# Swaps in a nanobody against a Clostridium beijerinckii sigma-70 region 4 protein

The target is the RNA polymerase sigma-70 region 4 domain-containing protein from Clostridium beijerinckii.

Target sequence: MDYKDIFEQTKKDLKEFKTIIARLKTSKLTLEKDIFLSDEERNLLERKIKSDEIKLEKIKAALEFLDDTNLKIITSIFFERVTNKDMAAQLNVSKEFINRHKRESTERIADIMYGHLVGSNLNSSYLQD

Starting nanobody, numbered sequentially along the chain: QVQLQESGGGLVQPGGSLRLSCAASGFRFSWFIMSWVRQAPGEGREWVSYISPDGSNTYYARSVKGRFTIARDNVKNTLYLLMDSLKSDDTAVYYCARILFKDPDNDLLHHWGQGTQVTVSS

Computed backbone of the complex, before any changes:
Amino acid sequence: MDYKDIFEQTKKDLKEFKTIIARLKTSKLTLEKDIFLSDEERNLLERKIKSDEIKLEKIKAALEFLDDTNLKIITSIFFERVTNKDMAAQLNVSKEFINRHKRESTERIADIMYGHLVGSNLNSSYLQD
Amino acid sequence: QVQLQESGGGLVQPGGSLRLSCAASGFRFSWFIMSWVRQAPGEGREWVSYISPDGSNTYYARSVKGRFTIARDNVKNTLYLLMDSLKSDDTAVYYCARILFKDPDNDLLHHWGQGTQVTVSS
Repeated sequence: MDYKDIFEQTKKDLKEFKTIIARLKTSKLTLEKDIFLSDEERNLLERKIKSDEIKLEKIKAALEFLDDTNLKIITSIFFERVTNKDMAAQLNVSKEFINRHKRESTERIADIMYGHLVGSNLNSSYLQD
Repeated sequence: QVQLQESGGGLVQPGGSLRLSCAASGFRFSWFIMSWVRQAPGEGREWVSYISPDGSNTYYARSVKGRFTIARDNVKNTLYLLMDSLKSDDTAVYYCARILFKDPDNDLLHHWGQGTQVTVSS
């Protein structure tokens, strides 16, 4: 994967955050309540649950590195689907301010979550900070 | 860094009242949902109440509705819980929490203080 790939994957993960939470809940309920699961179906579901749990923990860990401004912007735009225009109005800042902070924060989250898949090919903008 | 410091707990008789406070610093208090969460001995955490960033909307667990009142002062960066008609079941450590988004089944992405003990005993 290159840097562009991890950036786009990160945007997808952030947009799907609430869906992943809901899927995790229903998967756990199925594992606990469906007495007709085969051993193979159970094993596949358990791996799926673990994968979803790992993704949520990675997003949570990455968000802990954001300051309050970036945390508010990321969670409002991606989790609550606030538009960039509405976010700019709420914080009394320009749309450029919102776009820049969103992009930079998403890049930081992408590096934390997926930077190991790119290895030593991290772009210089991340390293300059 | 986020800092939340609870106070105002203590020992009280059934039917009594307490006021909890939470001093917040290290973040823009007025931007976030704030919450009270409690944990009784040997139990999991139970959310108690939420309050919207501007204080205009409040939400309560069924077990405390009508007896507890959540409030915030965005000038003093302080969260309050006014507890009336206390019962033995209210005995717990009460935590102030900053919530990133409201989901009663998801306790990811929020910070807690150290807690303050409330004990209701006859």

All structures and binding outcomes here are computed predictions, and none has been measured experimentally.

## p.Phe101Asp

The first candidate, p.Phe101Asp in CDR3, comes out behind the starting nanobody in the prediction. Phe101 rests against the target's Phe17 and Ile21, whereas the aspartate version cannot be placed on the target with confidence. The likely trouble is that a short, charged side chain covers little of this hydrophobic patch and is costly to strip of water. The starting design remains the parent sequence.

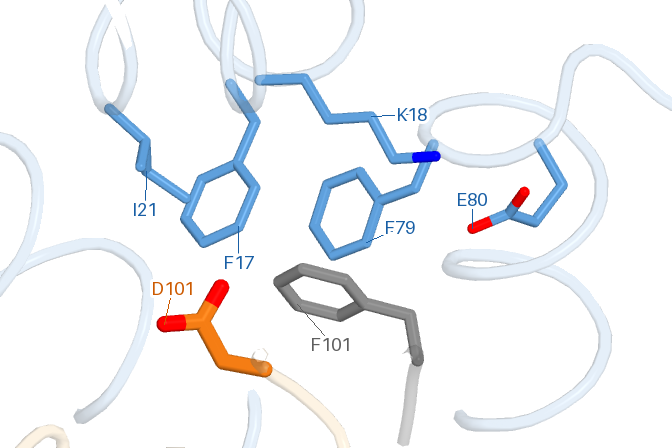
The p.Phe101Asp swap laid onto the parent's pose near target Phe17, Ile21 and Phe79, with the old side chain gray, the new one orange and target residues blue. The close-ups each come from a single predicted structure, whose polar contacts are dashed; the text follows the consensus of the predictions, so the two can differ.

## p.Phe27Val and p.Trp31Glu

Together, the CDR1 swaps p.Phe27Val and p.Trp31Glu are predicted to weaken binding. Phe27 only grazes target Asp68, but Trp31 lies across the target's Asp68, Thr69, Lys72 and Leu91, with a backbone hydrogen bond to Lys72. The candidate has no reliable placement. Glutamate would give up the broad ring and bring negative charge near target Asp68, although its effect cannot be separated from the valine's. Neither swap is kept.

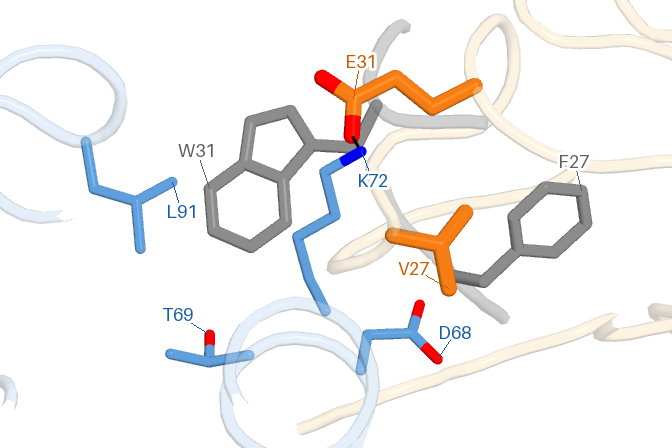
The p.Trp31Glu and p.Phe27Val swaps with target Asp68, Thr69, Lys72 and Leu91.

## p.Arg28Trp and p.Leu109Phe

With p.Arg28Trp in CDR1 and p.Leu109Phe in CDR3, predicted affinity is lower. In the parent sequence, Arg28 has a backbone hydrogen bond to target Asp68, and Leu109 nestles among the target's Phe17, Lys60, Leu63 and Phe79. How the candidate docks is uncertain. A rigid phenyl ring may fit poorly where leucine sits, or the bulky tryptophan may disturb CDR1. Both are dropped.

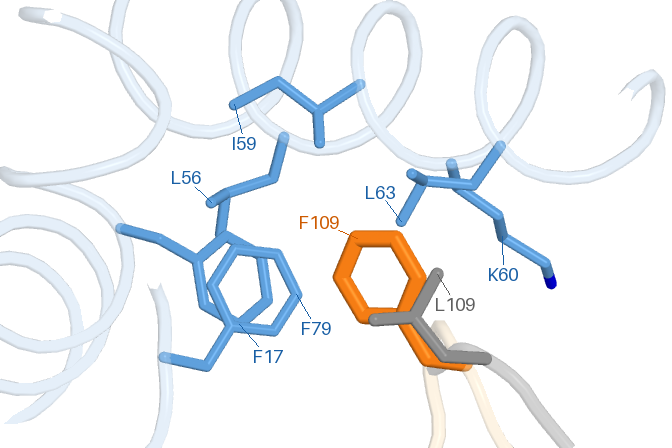
The p.Leu109Phe swap among target Phe17, Lys60, Leu63 and Phe79.

## p.Leu100Asp and p.Asp105Ser

Pairing p.Leu100Asp with p.Asp105Ser in CDR3 is predicted to diminish binding. Leu100 makes a hydrophobic contact with target Leu71, and Asp105 forms a salt bridge with target Lys25. With both replaced, no convincing complex emerges. A carboxylate facing a leucine is a plausible cause, but this pair does not isolate it, and the parent sequence stands.

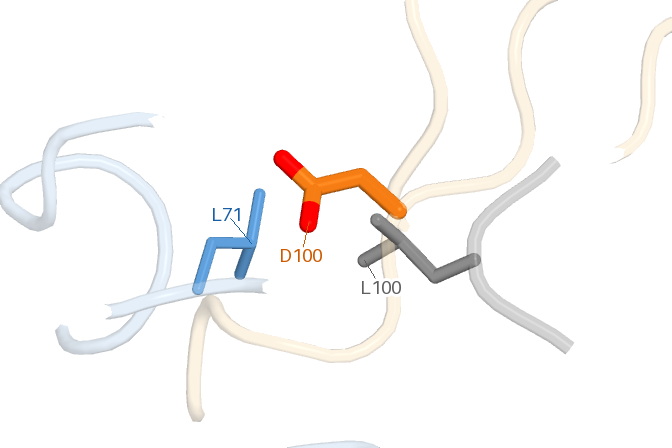
The p.Leu100Asp swap laid onto the parent's pose beside target Leu71.

## p.Trp31Tyr

The single CDR1 swap p.Trp31Tyr is predicted to strengthen binding. Tyrosine keeps the tryptophan's contacts with target Asp68, Thr69, Lys72 and Leu91, including the backbone hydrogen bond to Lys72. Elsewhere, binder Arg28 now leans against target Asp68, and binder Phe101 reaches target Lys18. The smaller aromatic ring seems to do the same local job while perhaps letting the loops settle more closely. This candidate becomes the parent sequence.

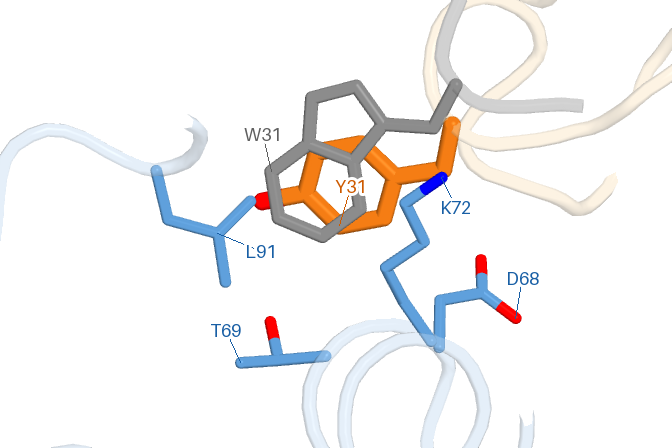
The p.Trp31Tyr swap with target Asp68, Thr69, Lys72 and Leu91.

## p.Phe32Arg and p.Phe101Val

The candidate carrying p.Phe32Arg in CDR1 and p.Phe101Val in CDR3 comes out far behind in the prediction. In the parent sequence, Phe32 sits against target Asp68 and Leu71, while Phe101 meets target Lys18, Ile21 and Phe79. Without the two rings, the nanobody finds no dependable position. Arginine could in principle pair with target Asp68, but lost packing in one or both loops probably outweighs any such benefit. Both phenylalanines stay.

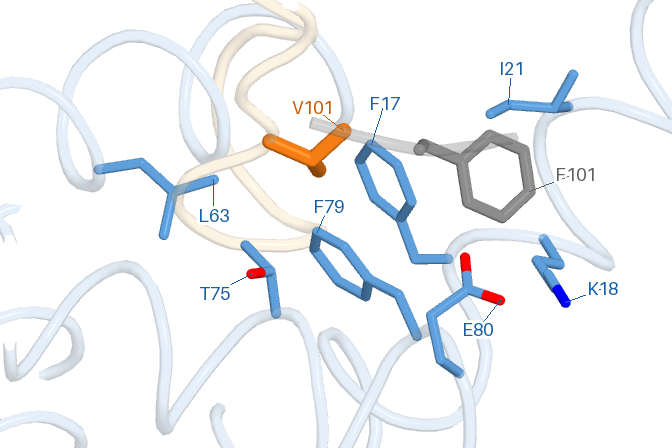
The p.Phe101Val swap laid onto the parent's pose near target Phe17, Lys18, Ile21 and Phe79.

## p.Lys102Ser and p.Asp105Asn

With p.Lys102Ser and p.Asp105Asn, both in CDR3, the modelled interface improves. Lys102 hardly engages target Glu80 despite their opposite charges, whereas Ser102 hydrogen-bonds to it through both backbone and side chain. Asn105 gives up the salt bridge to target Lys25 and now only brushes that residue.

The new hydrogen bonds are an attractive explanation, though neither swap is tested alone. The salt bridge, at least, appears dispensable in this setting. Both swaps are carried forward.

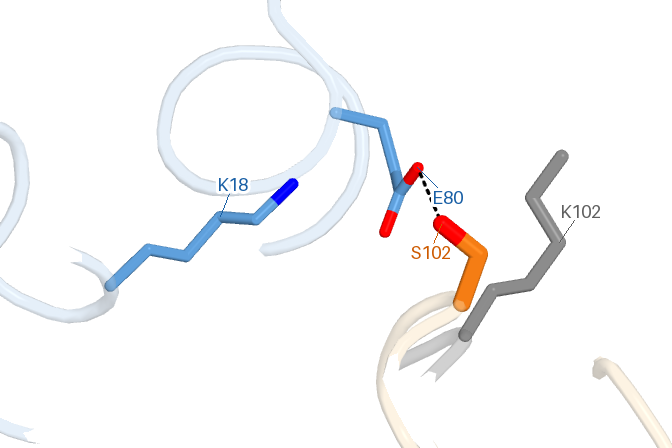
The p.Lys102Ser swap with target Lys18 and Glu80.

## p.Leu108Arg

After p.Leu108Arg in CDR3, predicted affinity is much lower. Leu108 lies against target Leu56 and has a backbone hydrogen bond to target Lys60, but the arginine candidate's binding mode is unresolved. Arginine would put a long, charged group beside a hydrophobic residue and near the like charge of that lysine, either of which could be costly. The swap is discarded.

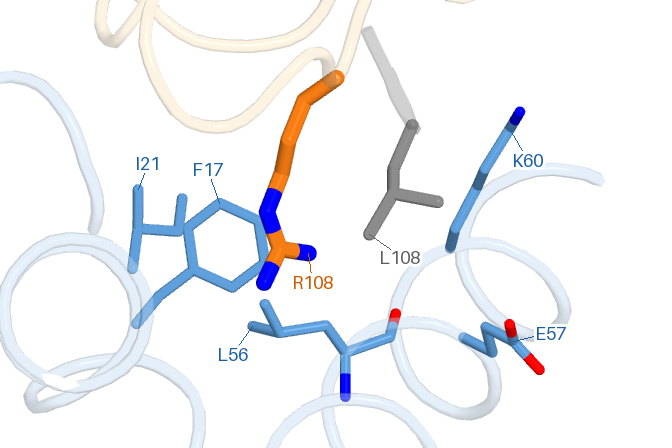
The p.Leu108Arg swap laid onto the parent's pose near target Ile21, Leu56 and Lys60.

## p.Tyr31Trp

Restoring the original CDR1 residue with p.Tyr31Trp is predicted to weaken binding. Tryptophan touches the same target residues as tyrosine and retains the backbone hydrogen bond to target Lys72, and binder Phe32 even gains a contact with that lysine. The contacts therefore do not explain the result. It does agree with the earlier comparison at this position, now with a different CDR3, and Tyr31 stays.

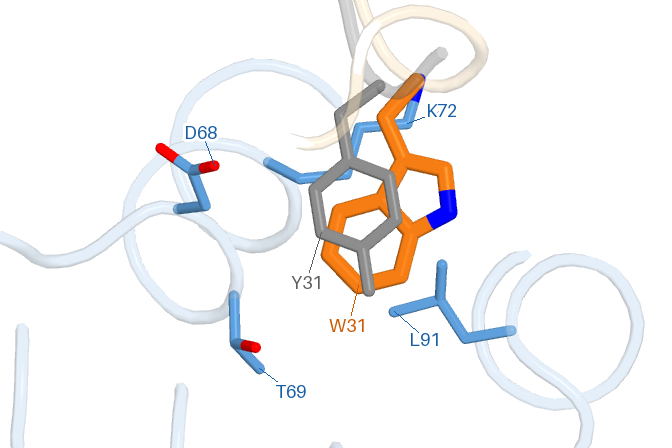
The p.Tyr31Trp swap with target Asp68, Thr69, Lys72 and Leu91.

## p.Arg98Asn

At the base of CDR3, p.Arg98Asn is predicted to diminish binding sharply. Arg98 forms a salt bridge with target Asp68 in the starting design, but in the current parent sequence it only skims target Asp68 and Leu71. Even so, the asparagine candidate cannot be docked reliably. Such light contacts do not account for so large a loss. Arginine may support the loop's shape or offset the nearby negative charge, and it is retained.

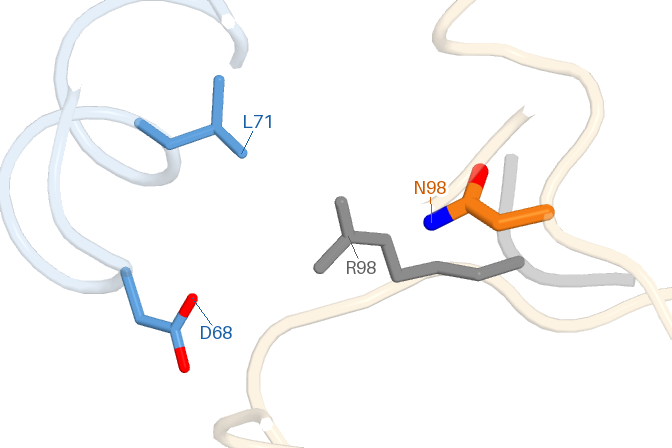
The p.Arg98Asn swap laid onto the parent's pose beside target Asp68 and Leu71.

## p.His111Tyr

The CDR3 swap p.His111Tyr leaves predicted affinity about the same. Histidine's hydrogen bond to target Glu64 gives way to a tyrosine ring resting against the same residue, and binder Tyr31 loses its contact with target Thr69. One kind of interaction seems roughly to replace the other. With no clear gain, the parent sequence keeps His111.

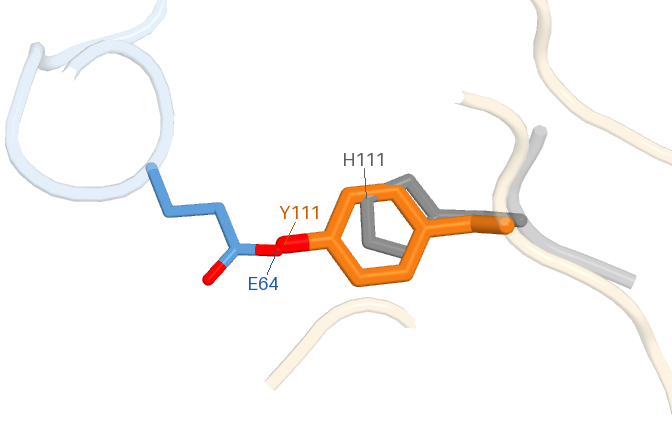
The p.His111Tyr swap beside target Glu64.

## p.Arg28Thr and p.Asn106Pro

Combining p.Arg28Thr in CDR1 with p.Asn106Pro in CDR3 is predicted to boost binding. Thr28 preserves the packing and backbone hydrogen bond to target Asp68 and adds a side-chain hydrogen bond, a natural role for a hydroxyl next to a carboxylate. Asn106 has only a glancing contact with target Ile21, and Pro106 has no lasting contact at all.

Nearby, binder Leu100 gains contacts with target Lys60 and Phe79, and binder Asp107 gains a backbone hydrogen bond to that lysine. In CDR1, Tyr31 loses touch with target Thr69. Proline may restrict CDR3 to a useful shape, but its contribution cannot be separated from the threonine's. Both swaps enter the parent sequence.

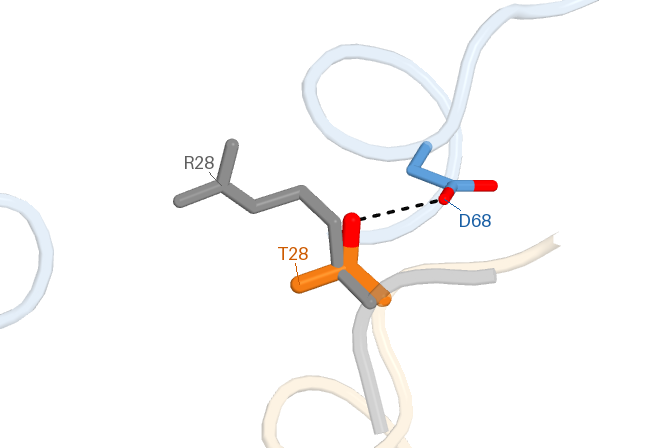
The p.Arg28Thr swap beside target Asp68.

## p.Pro53Ser

In CDR2, p.Pro53Ser comes out roughly level with the parent sequence in the prediction. Proline and serine alike sit just within reach of target Lys72, which suggests a peripheral position. Target Lys60 loses its contact with binder Leu100 and its backbone hydrogen bond with binder Leu109, without an evident net cost. The swap is not adopted.

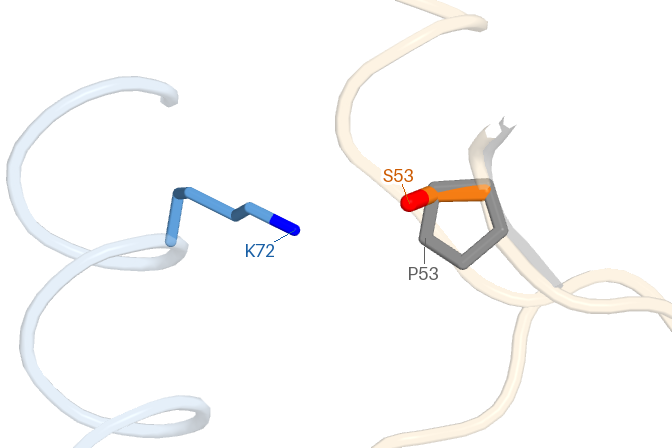
The p.Pro53Ser swap beside target Lys72.

## p.Phe32Leu

With p.Phe32Leu in CDR1, the modelled interface deteriorates markedly. Phe32 presses against target Asp68 and Leu71, and the leucine version has no well-defined place on the target. Because leucine is also hydrophobic, this single swap suggests that the site depends on the size or flat shape of the ring. The parent sequence is unchanged.

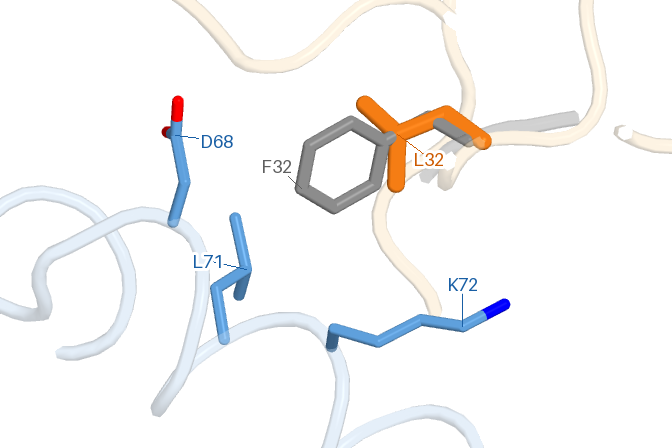
The p.Phe32Leu swap laid onto the parent's pose near target Asp68, Leu71 and Lys72.

## p.Phe32His

At the same position, p.Phe32His is predicted to weaken binding greatly. The phenyl ring's contacts with target Asp68 and Leu71 again give way to an uncertain arrangement. Histidine is flat and aromatic, but smaller and more polar. Taken with the leucine result, this implies that neither a ring nor hydrophobicity is enough alone, and Phe32 stays.

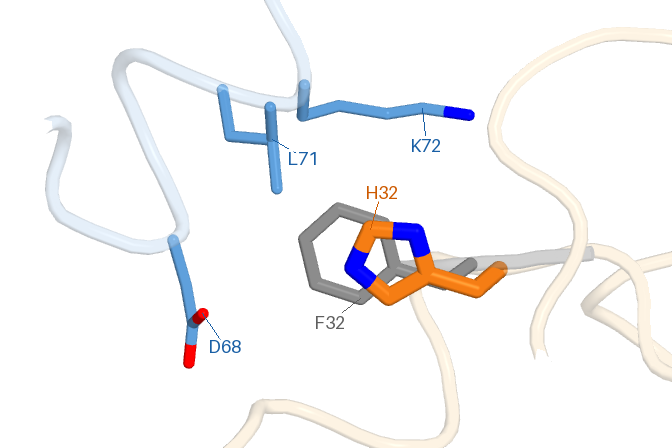
The p.Phe32His swap with target Asp68, Leu71 and Lys72.

## The resulting design and what the target wants

The best design carries p.Arg28Thr, p.Trp31Tyr, p.Lys102Ser, p.Asp105Asn and p.Asn106Pro. It comes out far ahead of the starting nanobody in the prediction, and its interface is modelled with moderate confidence.

Final sequence: QVQLQESGGGLVQPGGSLRLSCAASGFTFSYFIMSWVRQAPGEGREWVSYISPDGSNTYYARSVKGRFTIARDNVKNTLYLLMDSLKSDDTAVYYCARILFSDPNPDLLHHWGQGTQVTVSS

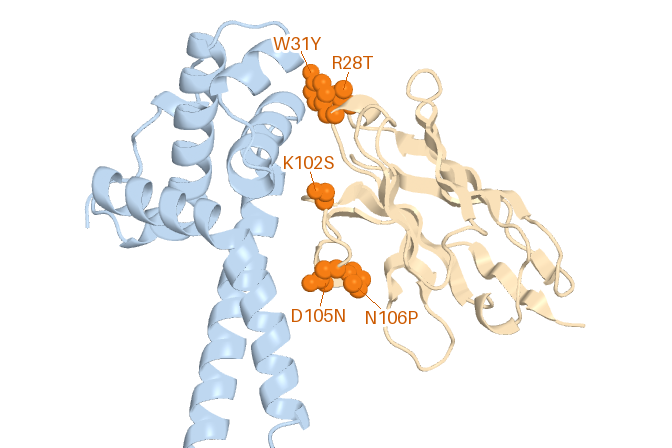
The whole final complex, with the target pale blue, the binder pale orange and the side chains that differ from the start as orange spheres.

The predictions favor a binder that grips the target's helices with CDR1 and CDR3. In CDR1, they prefer tyrosine to tryptophan at position 31, against target Asp68, Lys72 and Leu91, and strongly prefer phenylalanine at 32, against target Asp68 and Leu71. In CDR3, they favor hydrophobic side chains: Leu100, Phe101 and Leu108 together cover the target's Phe17, Ile21, Leu63 and Phe79.

Around this packing, the favored design makes hydrogen bonds. Binder Thr28 and Ser102 offer small hydroxyl side chains to target Asp68 and Glu80, respectively, though each arrives with a partner swap. Binder Asp107 and Leu109 make backbone hydrogen bonds to target Lys60, while binder His110 and His111 bond to target Glu64. Tyrosine is tolerated at binder position 111, as is serine at 53.

The predictions argue against putting charge at binder positions 101 and 108, and against replacing Phe32 or shortening Arg98 to asparagine, however slight that arginine's contacts look. On the weaker evidence of paired swaps, they also disfavor acidic residues at 31 and 100 and bulky aromatics at 28 and 109.